Minibinder variants against the phosphocarrier protein HPr

The binder covers a largely helical surface of bacterial HPr, where exposed nonpolar side chains lie among polar loops and beside a lysine-bearing edge of the sheet. All structures here are predicted, and each binding outcome is computed from the modelled interface rather than measured.

Target sequence: MKEVKVKVVNPTGLHARPASLLVKEAAKYKSSITLTKNGKDYNAKSIMSVMAMGAAMGEELVLKVNGEDEDVAVTTIKNLIESFKD

Starting binder, 69 residues: SEDEDFATLAELIKAEADDPAEFEDFKAILAELERKVDGIPSPRGRRFFKRLIAALREERDREERERAQ

This is the structural model for those sequences.
């Protein structure tokens, strides 16, 4: 299992297009992918879960990845979240 | 565009709502969004989520009508 901190950097946060892109990318991996905000876990492979999390600019999340492809998945998902631009 | 982004999101939402195994979680998450939306400080973000909540309510109501038939 890999666990890293990730910061939301785009002004609109993880809404609409960023949320859709995150869920589509996360679905490519066999590993479970969880984002924790304020002590609550959200499934990064569920669009409903990511929208409910509603992470805003400047919020720090914990990315937890567990599975056979966890090393690639954790790196890719962290980079994706930190690459969003509005 | 914002409309294309919303359409993509709506497709993913509908797929989760249509899955019987996911529908109870879908409803729980919709309720969570309804509780959070008025606390969103950005007026643009708040309007987007209210539009989203309206679409989610329509999917919930549609699925519940079909199950009642």
């Amino acid at each position: 299992m890999k666990e890293v901190k990730v910061k939301v950097v785009n002004p609109t946060g993880l809404h609409a297009r960023p949320a859709s892109l995150l869920v589509k990318e996360a679905a490519k991996y066999k590993s479970s992918i969880t984002l924790t905000k304020n002590g609550k876990d959200y499934n990064a492979k569920s669009i409903m879960s990511v929208m409910a999390m509603g992470a805003a600019m400047g919020e720090e999340l914990v990315l937890k990845v567990n599975g056979e492809d966890e090393d690639v998945a954790v790196t890719t998902i962290k980079n994706l979240i930190e690459s969003f631009k509005d | 565009s914002e409309d294309e982004d919303f359409a993509t999101l709506a497709e993913l939402i509908k797929a989760e709502a249509d899955d019987p195994a996911e529908f109870e979680d879908f409803k729980a998450i919709l309720a969570e969004l309804e509780r959070k939306v008025d606390g969103i400080p950005s007026p643009r973000g708040r309007r987007f989520f209210k539009r989203l909540i309206a679409a989610l309510r329509e999917e919930r109501d549609r699925e519940e009508r079909e199950r009642a038939q």

Each candidate is made from the working design, the best so far, and compared with it. Residues belong to the binder unless marked as the target's. The starting binder has no reliably predicted placement on HPr.

Candidate 1. E32→M is expected to make little difference and is not kept. The methionine, in helix 2, settles against target A52, but this small nonpolar contact brings no clear advantage.

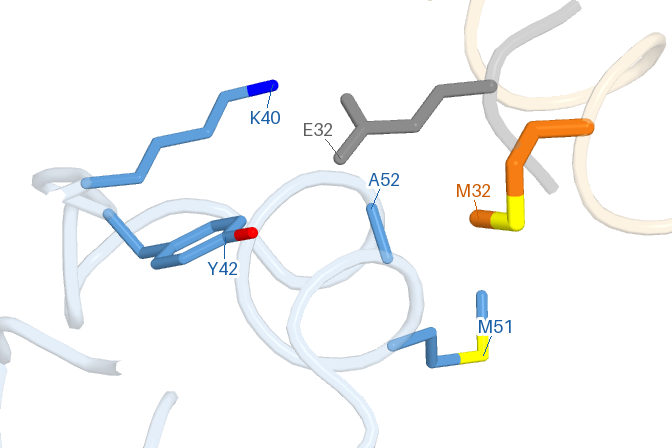
E32→M near target K40, Y42, M51 and A52, with the old side chain gray, the new one orange and target residues blue. Throughout, dashed lines are the polar contacts of just the one model drawn; only those that persist from model to model count as bonds in the text.

Candidate 2. F26→Y, in helix 2, leaves predicted binding about the same, so phenylalanine stays. With or without the added hydroxyl, the binder's placement is too uncertain to assign contacts.

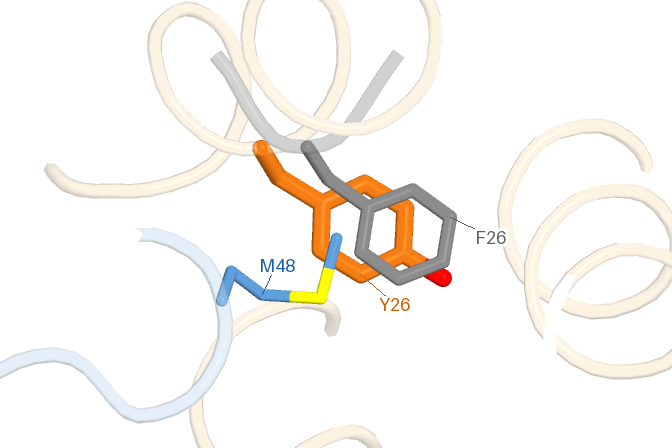
F26→Y beside target M48.

Candidate 3. E16→S is expected to hurt and is dropped. It shortens a helix 1 side chain and removes its charge, but neither version docks convincingly, so contacts cannot explain the loss.

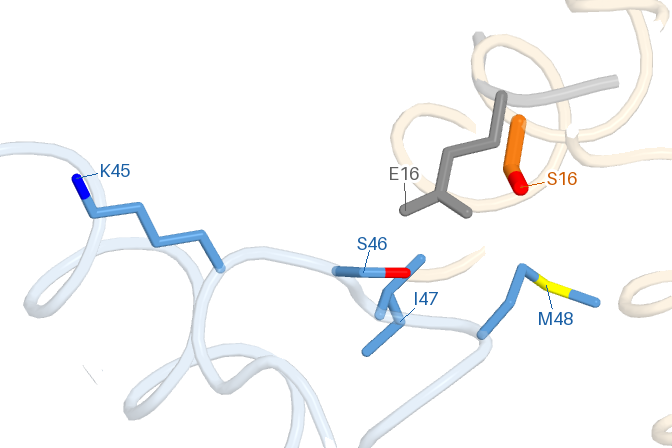
E16→S with target K45, S46, I47 and M48.

Candidate 4. L30→F + L52→V is expected neither to help nor to hurt. Adding bulk to helix 2 while trimming helix 3 leaves the placement unresolved, and both leucines remain.

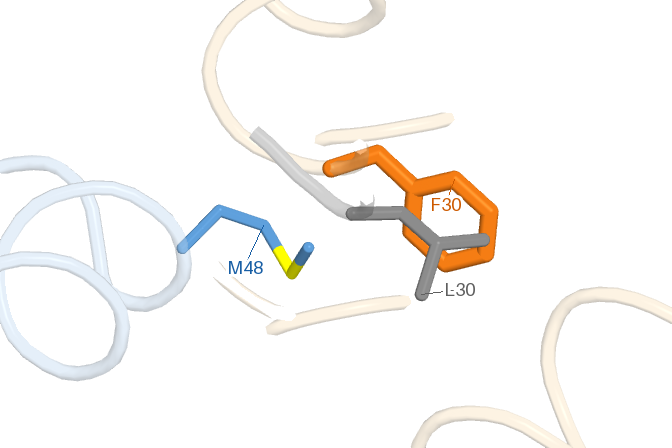
L30→F next to target M48.

Candidate 5. No real change is expected from L33→M. A flexible, unbranched side chain at this helix 2 position is not enough to settle the binder on HPr, and the starting sequence remains the working design.

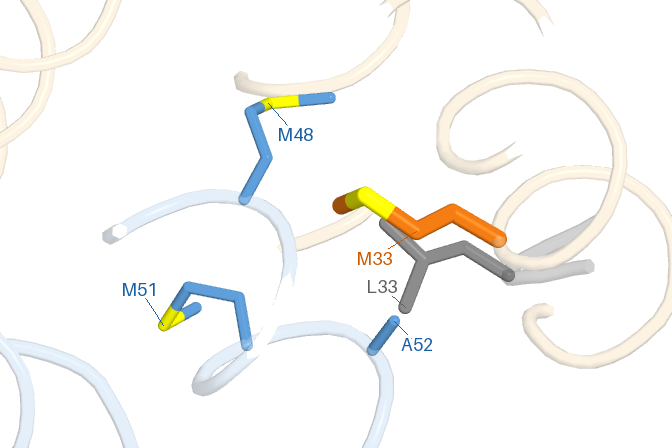
L33→M near target M48, M51 and A52.

Candidate 6. L9→I + I29→S is expected to help greatly, and both replacements enter the working design. The binder now takes a well-defined position: I9 in helix 1 rests against target A16, I47 and M51, while S29 in helix 2 meets target M48. Isoleucine's branching may fit the nonpolar patch better, or the small serine may let helix 2 approach more closely. Neither replacement is tested alone, so the credit cannot be divided.

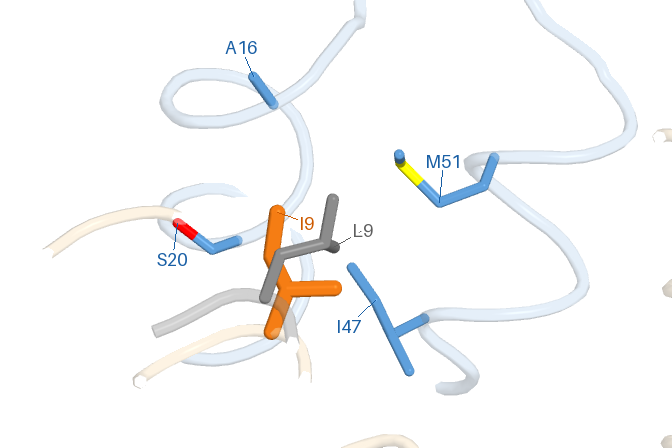
L9→I among target A16, S20, I47 and M51.

Candidate 7. S29→Q is expected to hurt, so serine stays. Glutamine still touches target M48 and reaches target S49, hydrogen bonding to its backbone, but nearby E32 loses its packing against target Y42. The longer side chain may nudge helix 2 out of position, costing more than the new bond returns.

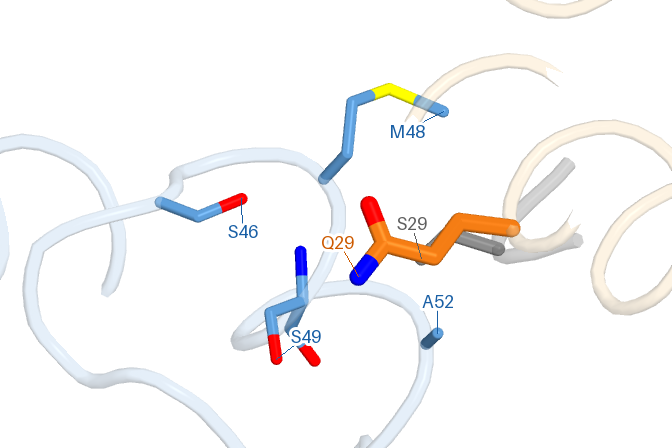
S29→Q with target S46, M48, S49 and A52.

Candidate 8. The pair T8→S + E32→A is expected to hurt and is set aside. In helix 1, T8 only grazes target S20 and K24, whereas S8 hydrogen bonds to that lysine. E32 forms a salt bridge with target K40, hydrogen bonds to target Y42 and lies against target A52; alanine retains only the last contact. Elsewhere, contacts around target M48 rearrange and F49 leaves target H15. Losing the glutamate's polar partners is a plausible cause, though it is not isolated.

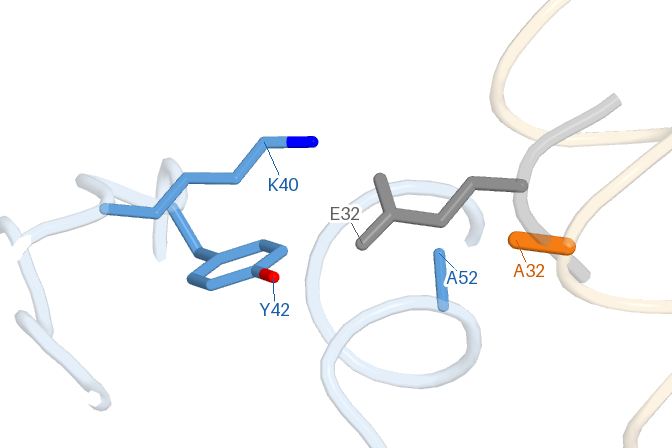
E32→A facing target K40, Y42 and A52.

Candidate 9. L56→A is expected to help a great deal and is carried forward. Both leucine and alanine touch target M48 from helix 3, but with alanine, L30 reaches that methionine too. The leucine probably crowds it, and a smaller side chain may let it sit deeper between the binder's helices.

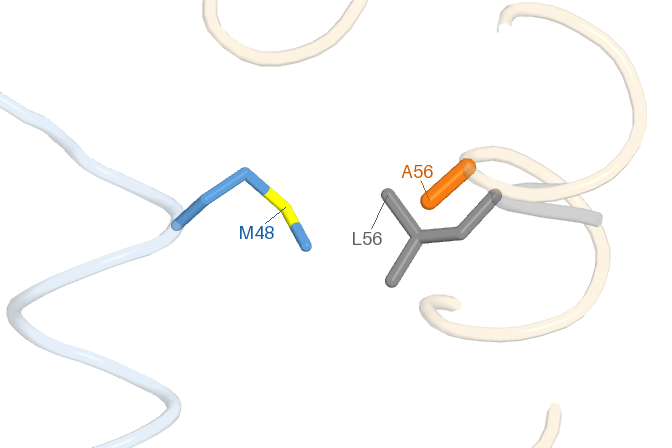
L56→A beside target M48.

Candidate 10. E32→R + K36→A is expected to hurt badly, and neither is kept. Arginine turns the salt bridge with target K40 into a close approach of two positive charges. One turn along helix 2, alanine relieves the like-charge pairing of K36 with target K37, but exchanges a hydrogen bond to the backbone of target A52 for simple packing. I13 and L52 also lose target M51, and A56 loses target M48, suggesting that removing both polar attachments loosens the nonpolar centre.

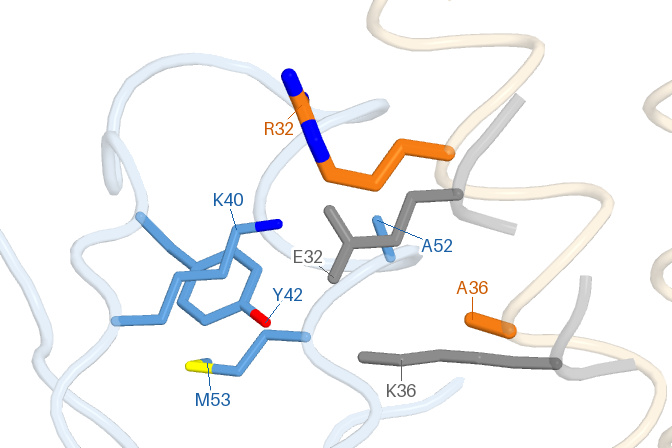
E32→R + K36→A with target K40, Y42, A52 and M53.

Candidate 11. Together, S29→T + F48→N are expected to hurt, and the working design stands. Threonine meets target M48 much as serine does, while asparagine in helix 3 gives up the phenylalanine's contact with target A16. I9 and I13 also lose packing against the target methionines, although L12 and L33 gain contacts. The missing aromatic ring seems the likelier cause, but threonine's branching could contribute.

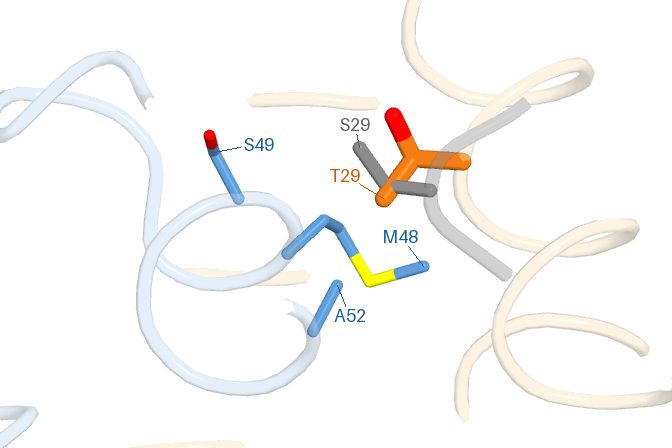
S29→T near target M48, S49 and A52.

Candidate 12. S29→N is expected to be about neutral and is not adopted. Asparagine keeps the contact with target M48 and adds target S49, while L52 slips off target M51. Being one carbon shorter than glutamine may make it easier to accommodate.

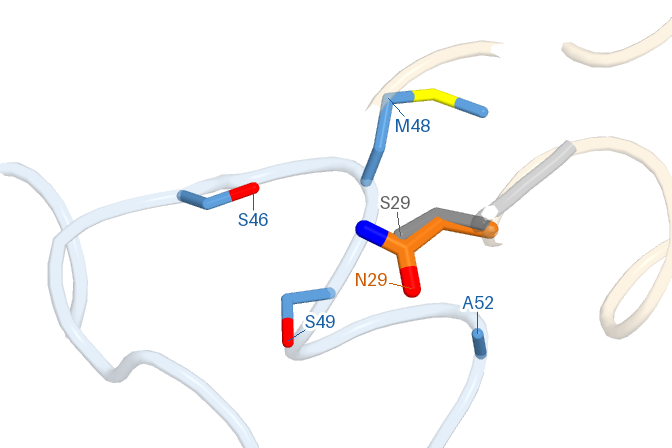
S29→N alongside target S46, M48, S49 and A52.

Candidate 13. Predicted binding hardly moves with E32→R + L33→I, so neither is retained. Arginine loses the glutamate's bonds to target K40 and Y42 and finds no lasting partner. Isoleucine keeps leucine's contacts with target M51 and A52 and adds target M48. L52 also gains target M48, while I9 and I13 lose target M51. The new packing may offset the lost salt bridge, or that bridge may be dispensable while K36 is present.

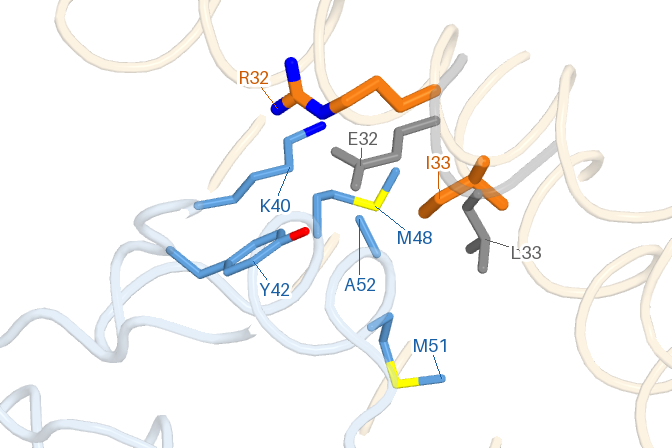
E32→R + L33→I with target K40, Y42, M48, M51 and A52.

Candidate 14. L33→M + L52→V is expected to help, and this becomes the working design. Methionine spans target M48, M51 and A52, where leucine reaches only the last two, and valine maintains the contact with target M51. The gain comes even though I9 and I13 lose target M51 and R35 moves near the like charge of target K40. A longer side chain paired with a shorter one may fit better around the target methionines. Both replacements appear without benefit in candidates 4 and 5, so they may need each other or an already well-seated binder.

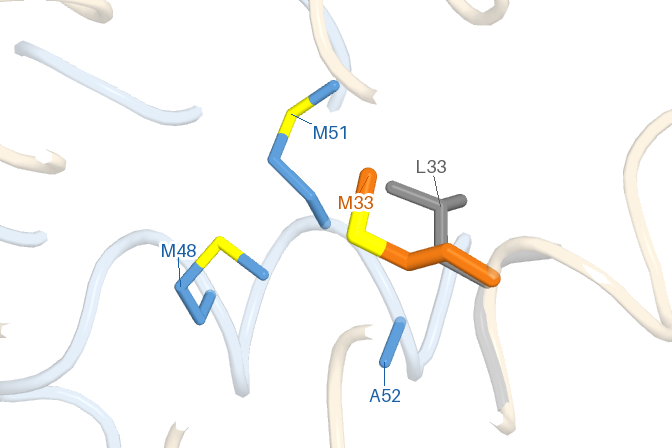
L33→M against target M48, M51 and A52.

Candidate 15. I9→F is expected to have little net effect, and isoleucine stays. The ring adds target S20 and M51 to the existing contacts with target A16 and I47. However, L12, I13 and V52 each lose a packing partner, so the extra bulk appears to redistribute contact without improving the fit.

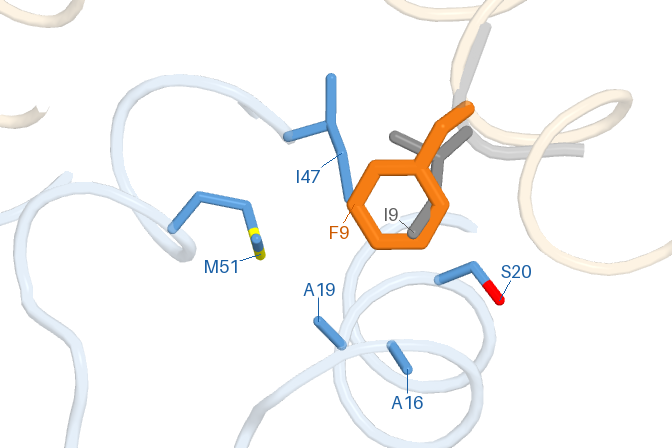
I9→F among target A16, A19, S20, I47 and M51.

Candidate 16. E16→Q + V52→N is expected to hurt severely and is discarded. E16 hydrogen bonds to target S46 and the backbone of target I47, and leans on target M48. Glutamine bonds to the backbones of target K45 and I47, losing the serine hydrogen bond and the methionine contact. Asparagine gives up valine's packing against target M51. Despite new contacts from L12 and F23, K36 also loses its bond to target Y42 and F48 leaves target A16. Either replacement could be responsible: a carboxylate is well suited to hydroxyl and backbone NH donors, and a polar amide is a poor partner for methionine.

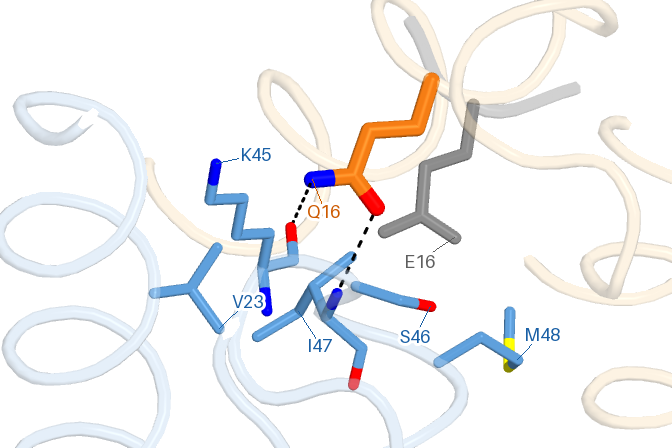
E16→Q with target V23, K45, S46, I47 and M48.

Candidate 17. D19→N + S29→D is expected to leave binding much as it is, and the pair is not taken up. Loop position 19 makes no persistent contact in either form. Aspartate keeps target M48 and hydrogen bonds to the backbone of target S49, while R35 is no longer close to target K40. Glutamine makes the same backbone bond in candidate 7, which suggests that size matters more here than that bond.

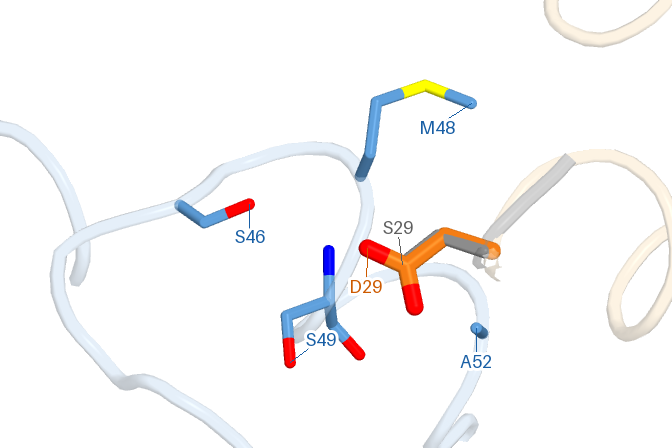
S29→D near target S46, M48, S49 and A52.

The best design overall is candidate 14, carrying L9→I + I29→S + L33→M + L52→V + L56→A. Its interface is modelled with confidence, and its predicted binding is far better than that of the start.

Final sequence: SEDEDFATIAELIKAEADDPAEFEDFKASLAEMERKVDGIPSPRGRRFFKRVIAAAREERDREERERAQ

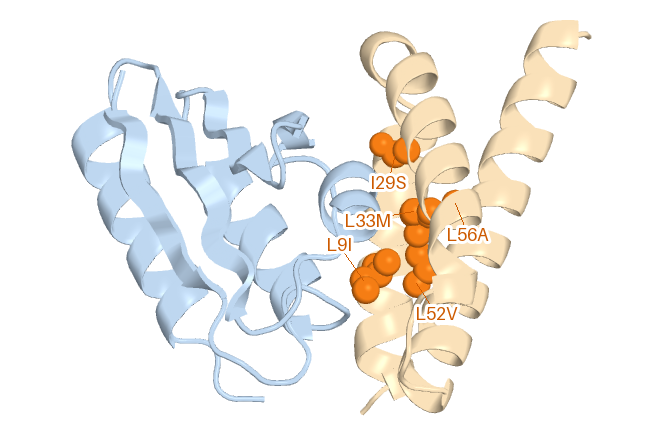
The final complex, with HPr pale blue, the binder pale orange and side chains that differ from the start as orange spheres.

The predictions favor a close but uncrowded nonpolar fit around target M48 and M51. I13, F26, S29, L30, M33 and A56 surround the first, and M33, F49 and V52 meet the second. The clearest single preference is for alanine over leucine at 56. Position 29 suits a short polar side chain, and methionine at 33 with valine at 52 is favored as a pair. I9, L12 and F48 cover the neighbouring patch at target A16 and I47, with phenylalanine also tolerated at 9.

Around this centre, the predictions favor keeping E16 at target S46 and the adjacent backbone, E32 at target K40 and Y42, and K36 at target Y42 and the backbone of target A52. That evidence comes mostly from paired replacements, and E32 can be lost without cost in some settings. The models argue against leucine at 56, glutamine at 29, removing E32 and K36 together and, less certainly, polar side chains at 48 or 52. An added contact is not by itself expected to help, particularly when neighbouring residues lose theirs.